# Refining a nanobody against the cysteine protease Prp

The surface this nanobody covers combines an acidic stretch of helix with neighbouring strands bearing small, often nonpolar side chains. It belongs to the ribosomal processing cysteine protease Prp from an Oscillospiraceae bacterium. All structures and binding changes here are computed predictions, with no measurement to confirm them.

Target: MITAVFYKKGSDFSGFRVSGHAGYDDHGFDIVCASVSSAVELTADLITDSFKFKAETEVADNAVTLKIAEISEENQKTASKIIEGLKVHLDFLGKSFERTIKTKISEV

Starting nanobody: QVQLQESGGGLVQAGGSLRLSCAASGSPTFSLKYGWYRQAPGKQREFVAISGIFYDSVAGSVKGRFTISRDNAKNTVYLQMNSLEPEDTAVYYCNVRRLGLPYWGQGTQVTVSA

Modelled complex:
């Protein structure tokens, strides 16, 4: 089971933590794990490289955390929409591959 | 700019093993996806292996012989190469991709003698 926790501050998404393993295929060909990796990598790259927003990123075994740091209110709204896009994407992916992905929101 | 430093190449007899390392540094200092590629003389650079956060994969031609791994604390990716064959002779390149831009190391030579 992959668990994706989305941090929300007021009406804005401020970060996420994605961790675990899908358990769809354990031979290094798990298409759910590959799909989640790709989506998370794109989202992180958009935030840190494309938009160059300040963010803390931590990478551990089967886990990644990204938290938006101090940025302008306008940029916080943009980052929130990017992170929301990841959440919507993972919600739909989990419908396609039942019991592989769980998303939740954590108020911060 | 990400900077990559490969090491561990060398000369080995067929059937032997080598372990390649690639350390990432610079700003930003982390990467979510590492790759290994190789280029034999007179040929185009080809995919060998990839390591993402939640998955790893190797090219079909090296499946069962090569294993990719990473140490996130050291920002380092490894390529364990077993049962080496002369056709594995190439310059091996480490790679990271940041949206729209690939970053490459200088390469490390692997030579497999019969």
């Amino acid at each position: 089971m992959i668990t994706a926790v989305f941090y929300k501050k007021g009406s804005d998404f401020s970060g996420f933590r994605v961790s675990g393993h899908a358990g769809y295929d354990d031979h290094g060909f798990d298409i759910v794990c590959a799909s989640v990796s790709s989506a998370v990598e794109l989202t992180a790259d958009l935030i840190t490289d494309s938009f160059k927003f300040k963010a803390e990123t931590e990478v551990a075994d089967n886990a990644v955390t990204l938290k938006i740091a101090e940025i302008s209110e306008e940029n916080q709204k943009t980052a929130s929409k990017i992170i929301e896009g990841l959440k919507v994407h993972l919600d739909f992916l989990g419908k396609s591959f039942e019991r592989t992905i769980k998303t939740k929101i954590s108020e911060v | 700019q990400v900077q990559l430093q490969e090491s561990g190449g060398g000369l080995v007899q067929a059937g032997g093993s080598l372990r390649l390392s690639c350390a990432a540094s610079g700003s930003p200092t982390f990467s979510l996806k590492y790759g290994w590629y190789r280029q034999a003389p007179g040929k185009q650079r080809e995919f060998v292996a990839i390591s993402g956060i939640f998955y790893d994969s190797v090219a079909g031609s090296v499946k069962g012989r090569f294993t990719i791994s990473r140490d996130n604390a050291k920002n380092t990716v490894y390529l364990q190469m077993n049962s080496l064959e002369p056709e594995d002779t190439a310059v091996y390149y480490c790679n990271v991709r940041r949206l729209g831009l690939p970053y490459w190391g200088q390469g490390t030579q692997v030579t497999v003698s019969a």

Numbering is sequential along each chain and follows no antibody scheme. Each candidate carries one or two nanobody replacements and is compared with the current lead, initially the starting sequence.

## Leu32His

Leu32, in CDR1, rests against the target's Glu41. With histidine here, the candidate is expected to be a weaker binder. The ring only grazes Glu41, which the nanobody's Ile53 now touches, so a flat, polar side chain probably fits less well than leucine.

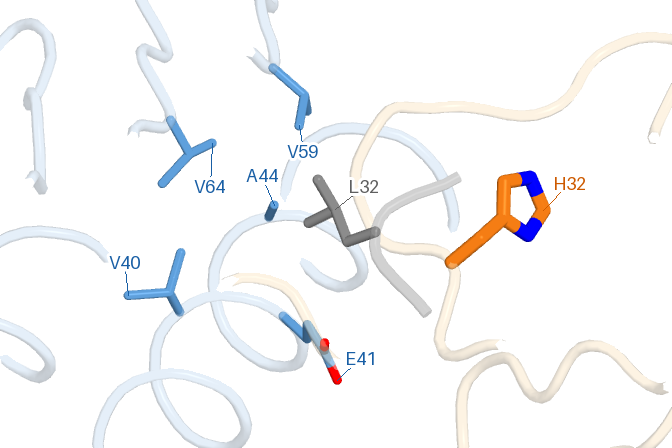
Leu32His, with the old side chain gray, the new one orange, and target residues including Val40, Glu41 and Val59 blue. These views use one predicted model apiece and draw its polar contacts as dashes; some don't hold up in repeat predictions, and the text doesn't count them.

## Arg97Lys and Arg98Leu

In CDR3, Arg97 brushes the target's Asp45, while Arg98 forms salt bridges with Asp45 and Asp49 and a hydrogen bond with Thr48. Lysine and leucine in their places are expected to make a much weaker binder, with no reliable pose. Leucine cannot pair with acids, a plausible cause, though the lysine may contribute.

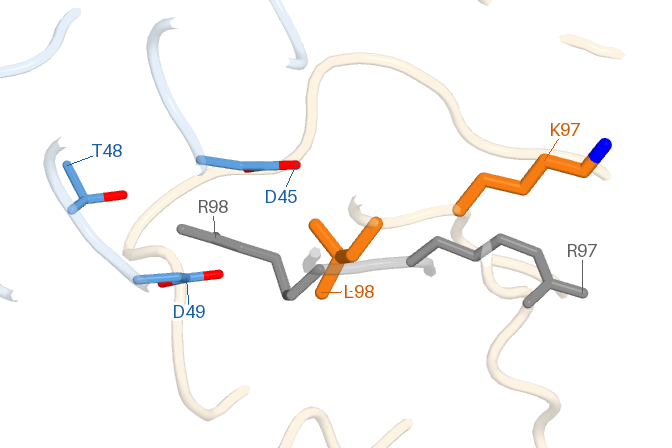
Arg97Lys and Arg98Leu beside target Asp45, Thr48 and Asp49.

## Tyr55Gly and Arg98Ser

Here glycine replaces CDR2's Tyr55, which lies against target Ala34 and Ser37, and serine replaces the salt-bridging Arg98. A much weaker binder is expected, and its position is uncertain. Losing either the aromatic surface or the positive charge could be responsible.

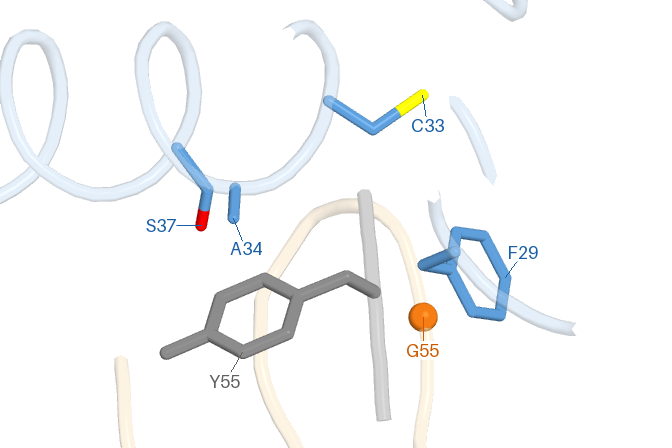
Tyr55Gly near target Cys33, Ala34 and Ser37.

## Phe54His

Phe54, in CDR2, nestles among target Val18, Ser19, Cys33, Val36, Ser37 and Asn62, its backbone hydrogen-bonded to Ser37. Histidine alone is expected to yield a much weaker binder, without a dependable pose. This pocket probably needs a larger, more hydrophobic ring, since burying histidine's nitrogens is costly unless they find partners.

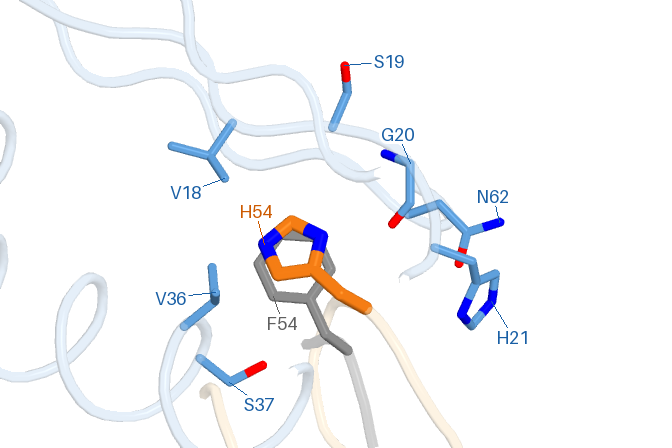
Phe54His among target Val18, Val36, Ser37 and Asn62.

## Leu32Val and Lys33Asp

Both CDR1 residues touch the target's Glu41, and Lys33 forms a salt bridge with it. The valine and aspartate candidate is expected to be a far weaker binder, and the model cannot place it confidently. Aspartate may repel Glu41, while the shorter valine may leave a gap.

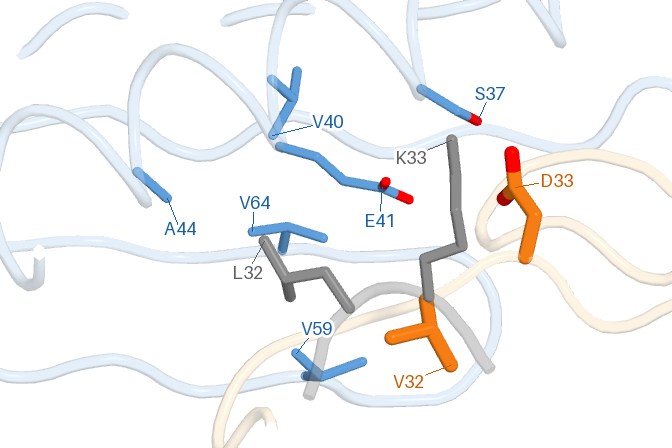
Leu32Val and Lys33Asp near target Ser37, Val40 and Glu41.

## Arg98Phe

Phenylalanine replaces the arginine that holds target Asp45, Thr48 and Asp49. The expectation is a much weaker binder, with no settled pose. This single replacement isolates position 98, and suggests that bulk cannot substitute for charge and hydrogen bonding on this acidic patch.

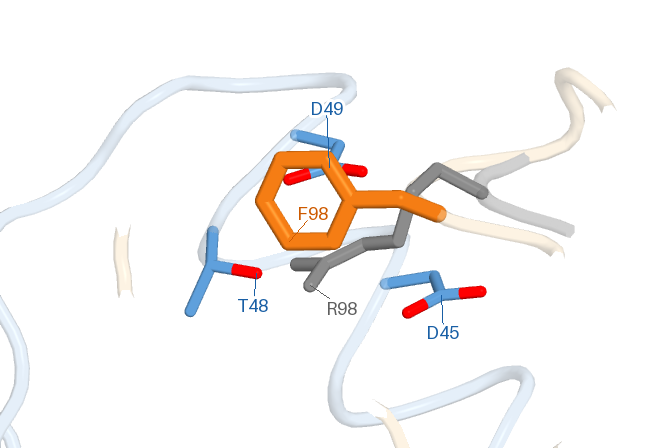
Arg98Phe overlaid on the current lead's pose, beside target Asp45, Thr48 and Asp49.

## Phe30Tyr and Ser31Ile

In CDR1, Phe30 leans on target Thr57, and Ser31 has no lasting contact. With tyrosine and isoleucine, the candidate is expected to be a stronger binder and becomes the current lead.

Tyr30 keeps Thr57, adds Ala44 and Thr48, and hydrogen-bonds to Thr48. Ile31 just reaches the target's Val59. Tyrosine's hydroxyl plausibly anchors the ring against the helix, but neither replacement is tested alone.

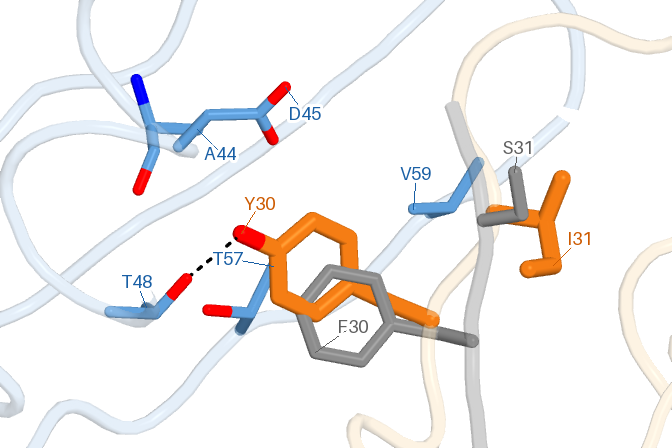
Phe30Tyr and Ser31Ile near target Ala44, Thr48, Thr57 and Val59.

## Ile53Arg and Arg98Pro

Ile53, in CDR2, touches target Asn62 and Ala63, while Arg98 pairs with the helix aspartates. Arginine at 53 and proline at 98 are expected to give a far weaker binder, with no trustworthy pose. Losing Arg98 could suffice, so little can be inferred about position 53.

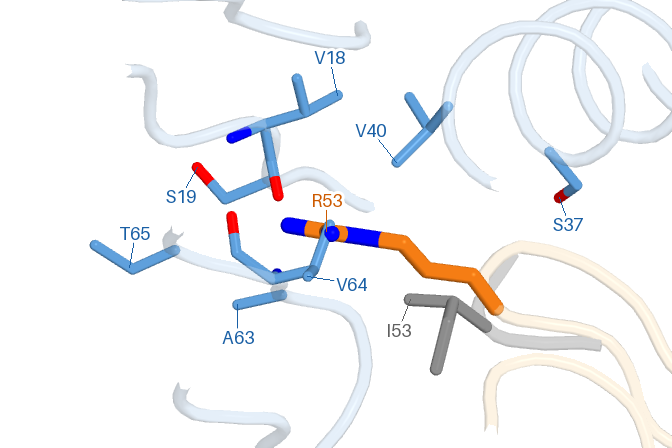
Ile53Arg overlaid on the current lead's pose, near target Ser37, Val40, Ala63 and Val64.

## Leu32Asn and Phe54Gln

Amides replace Leu32, beside target Glu41, and Phe54, in the pocket by target Val18 and Val36. This candidate is expected to be a much weaker binder, and its placement is unresolved. Both positions probably prefer hydrophobic side chains, as the histidine candidates suggest.

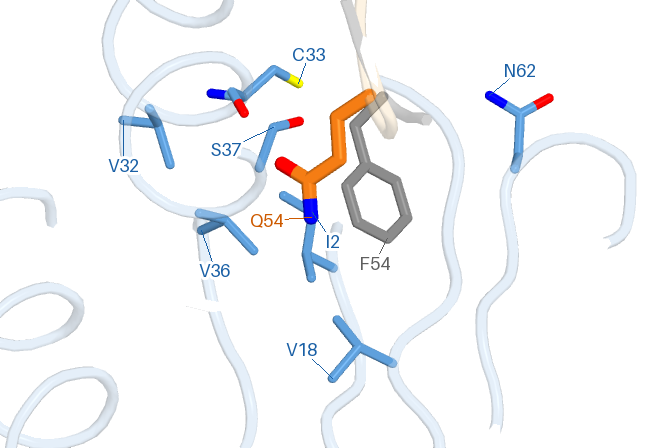
Phe54Gln overlaid on the current lead's pose, among target Val18, Cys33 and Val36.

## Lys33Thr and Leu99Gly

Lys33 forms its salt bridge with target Glu41. CDR3's Leu99 touches target Asp45, Asp49 and Ser50, with a backbone hydrogen bond to Asp45. Threonine and glycine are expected to produce a stronger binder, which takes over as the current lead.

Thr33 hydrogen-bonds to Glu41, and the Gly99 backbone bonds to both aspartates. Ile53 shifts from target Asn62 and Ala63 to Ser37, Val40 and Val64, while Arg98 loses its bridge to Asp45. Glycine may let the loop settle closer to the helix, although the two replacements' effects cannot be separated.

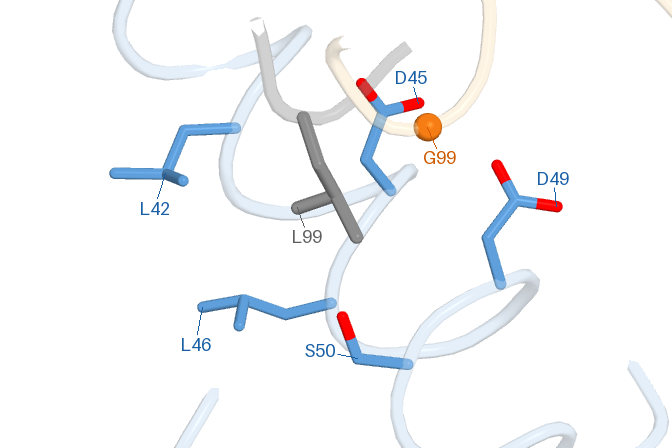
Leu99Gly beside target Asp45, Asp49 and Ser50.

## Thr33Leu and Gly99Ser

Leucine and serine now replace the residues hydrogen-bonded to target Glu41, Asp45 and Asp49. The result is expected to be a far weaker binder.

Leu33 touches Glu41 but cannot hydrogen-bond through its side chain. Ser99 keeps the backbone bond to Asp45 and uses its hydroxyl for Asp49, and Ile53 slides back toward target Asn62 and Ala63. The close fit may depend on a polar residue at 33, glycine at 99, or both.

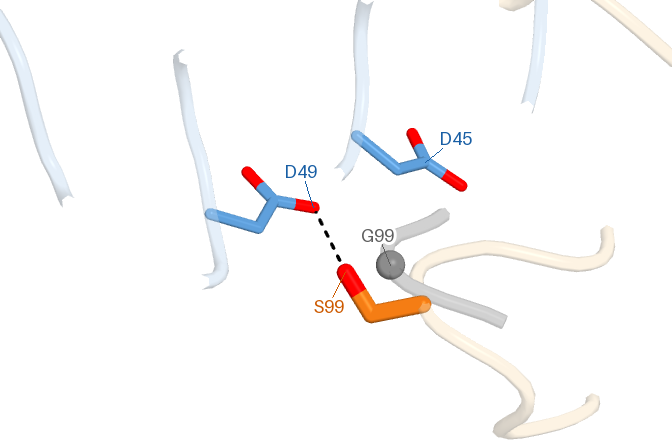
Gly99Ser beside target Asp45 and Asp49.

## Thr29Asp

Thr29, in CDR1, only skims target Thr57. With aspartate, the candidate is expected to be about as strong a binder, so the current lead stays. Asp29 lightly touches target Ala55 and Thr57, while the Leu32 contact with Val64 and the Gly99 bond to Asp49 lapse. This peripheral position apparently tolerates a charge.

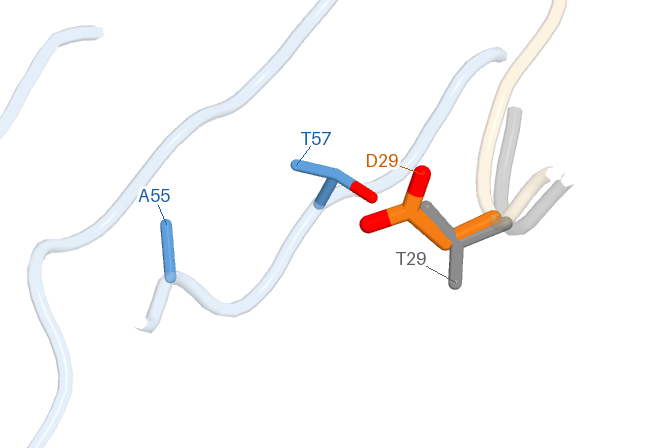
Thr29Asp near target Ala55 and Thr57.

## Gly52Leu

Gly52, in CDR2, makes no consistent contact with the target. Leucine here is expected to make a stronger binder, and this candidate becomes the current lead.

Leu52 settles against target Ser37, and Tyr55 trades that serine for Asp30. Framework Asn72 loses a hydrogen bond to target Asp61. Leucine probably fills unused space beside the helix and may also stiffen the loop.

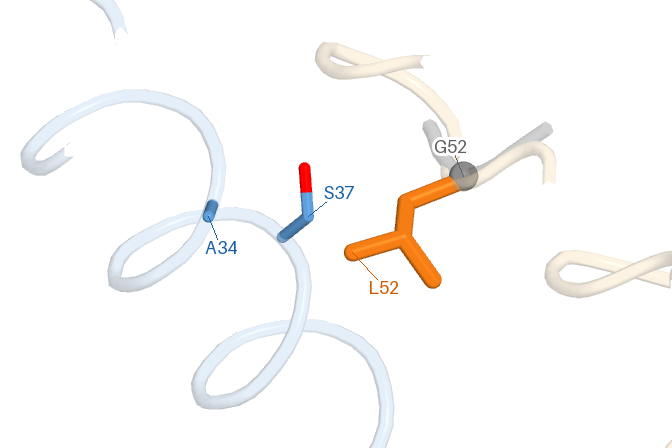
Gly52Leu beside target Ala34 and Ser37.

## Ile53Val and Gly100Phe

Ile53 contacts target Ser37 and Val64, while CDR3's Gly100 grazes Asp45. Valine and phenylalanine are expected to give a comparable binder, and neither is kept.

Val53 touches target Asn62 and Val64, and Phe100 spreads over Leu42, Asp45 and Leu46. Asn72 regains its bond to Asp61, but Gly99 loses its bond to Asp49, so gains and losses may cancel.

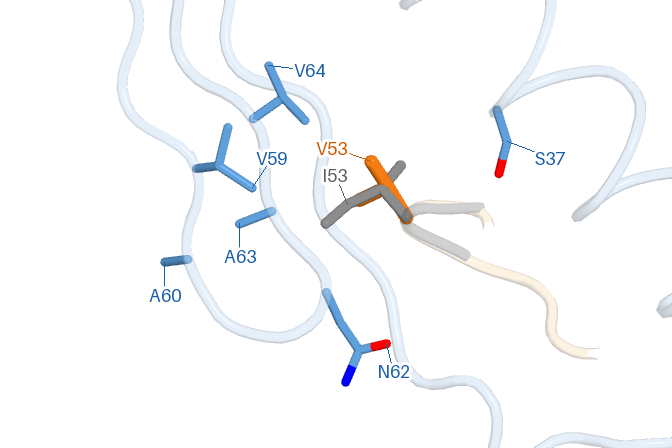
Ile53Val near target Ser37, Asn62 and Val64.

## Ile53Tyr and Phe54Glu

Tyrosine replaces Ile53, beside target Ser37 and Val64, and glutamate replaces the pocket-filling Phe54. A far weaker binder is expected.

Tyr53 touches target Val59, Asn62, Ala63 and Val64, with hydrogen bonds to the target backbone. Glu54 retains only its backbone bond to Ser37. The lost pocket packing probably outweighs anything tyrosine adds.

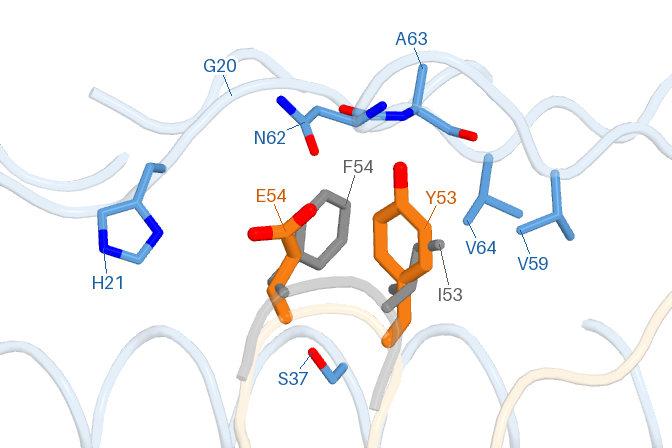
Ile53Tyr and Phe54Glu near target Gly20, Ser37, Asn62 and Val64.

## Tyr30Ala and Tyr55His

In the current lead, Tyr30 lies against target Ala44, Thr48 and Thr57, hydrogen-bonding to Asp45 and the Ala44 backbone. Tyr55 covers target Asp30, Cys33 and Ala34. With alanine and histidine, the candidate is expected to be a weaker binder.

His55 keeps the same neighbours. Ala30 loses the helix, touching target Thr57 and Glu58, and Leu32 lets go of Val59 and Val64. That makes position 30 the likelier cause, though this is unproven.

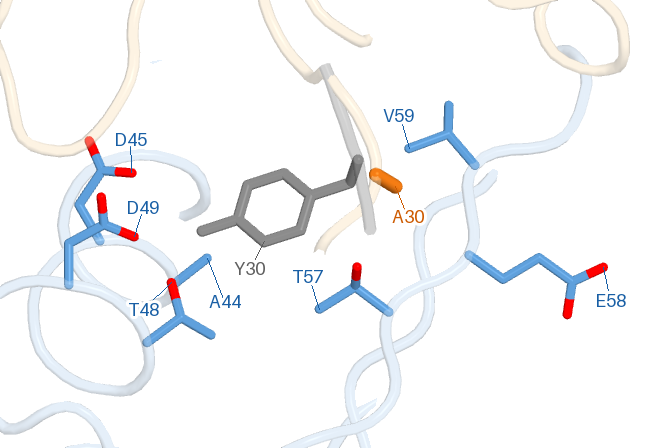
Tyr30Ala near target Ala44, Thr48, Thr57 and Glu58.

## Tyr30Lys and Tyr55Lys

Lysines replace the same tyrosines, one by target Thr48 and the other by Cys33. This candidate is expected to be a much weaker binder.

Lys55 gains a salt bridge with target Asp30, but Lys30 makes only a backbone bond to Thr57. Ile31 moves onto the target as Leu32 loses Glu41, Val59 and Val64. Added positive charge apparently cannot make up for the rings' packing.

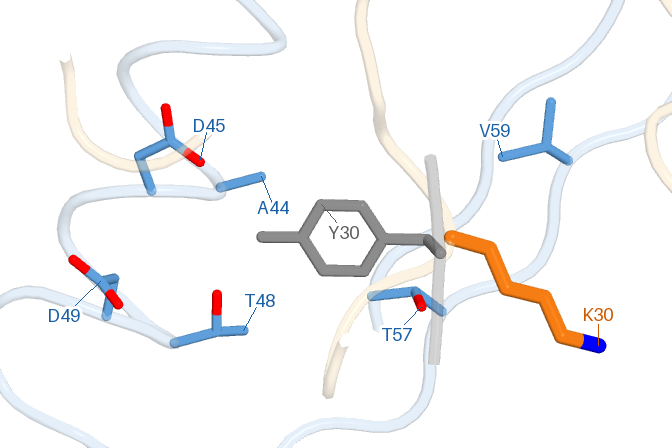
Tyr30Lys near target Ala44, Asp45, Thr48 and Thr57.

## Ile53Val

Valine alone shortens the side chain touching target Ser37 and Val64. The candidate is expected to be a similarly strong binder, leaving the current lead in place. Val53 keeps Val64 but loses Ser37, and Asn72 bonds to target Asp61. Isoleucine's extra carbon seems dispensable.

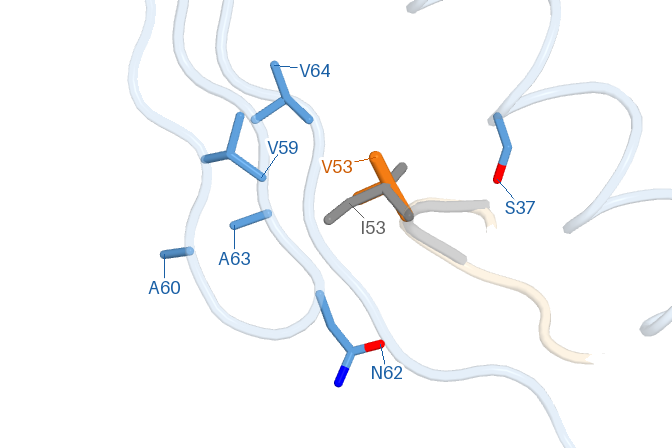
Ile53Val near target Ser37, Val59 and Val64.

## What the predictions favor

The best design carries Phe30Tyr, Ser31Ile, Lys33Thr, Gly52Leu and Leu99Gly. It is expected to be a much stronger binder than the starting nanobody, and its interface is modelled with confidence.

Final nanobody: QVQLQESGGGLVQAGGSLRLSCAASGSPTYILTYGWYRQAPGKQREFVAISLIFYDSVAGSVKGRFTISRDNAKNTVYLQMNSLEPEDTAVYYCNVRRGGLPYWGQGTQVTVSA

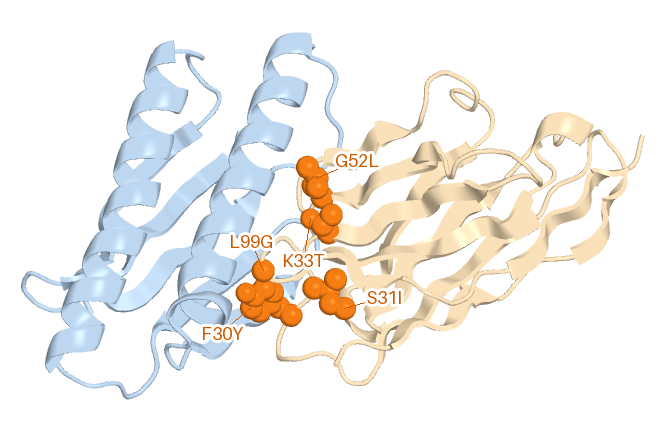
The final complex, with the target pale blue, the nanobody pale orange, and side chains that differ from the start as orange spheres.

The predictions favor a hydrophobic centre. Nanobody Phe54 fills the pocket around target Val18, Cys33 and Val36, flanked by leucine at 52, isoleucine or valine at 53, and a ring at 55. In CDR1, Leu32 covers target Glu41, Val59 and Val64, while Tyr30 links the helix to Thr57.

Along the acidic helix, they favor well-placed hydrogen-bond donors: nanobody Thr33 for target Glu41, Arg98 for Asp49, and the Gly99 backbone for Asp45 and Asp49. Support for residues 30, 31, 33, 55 and 99 comes only from paired replacements.

They argue against polar residues at nanobody positions 32 and 54, removing Arg98, placing an acid opposite the target's Glu41, and trading both tyrosines for lysines.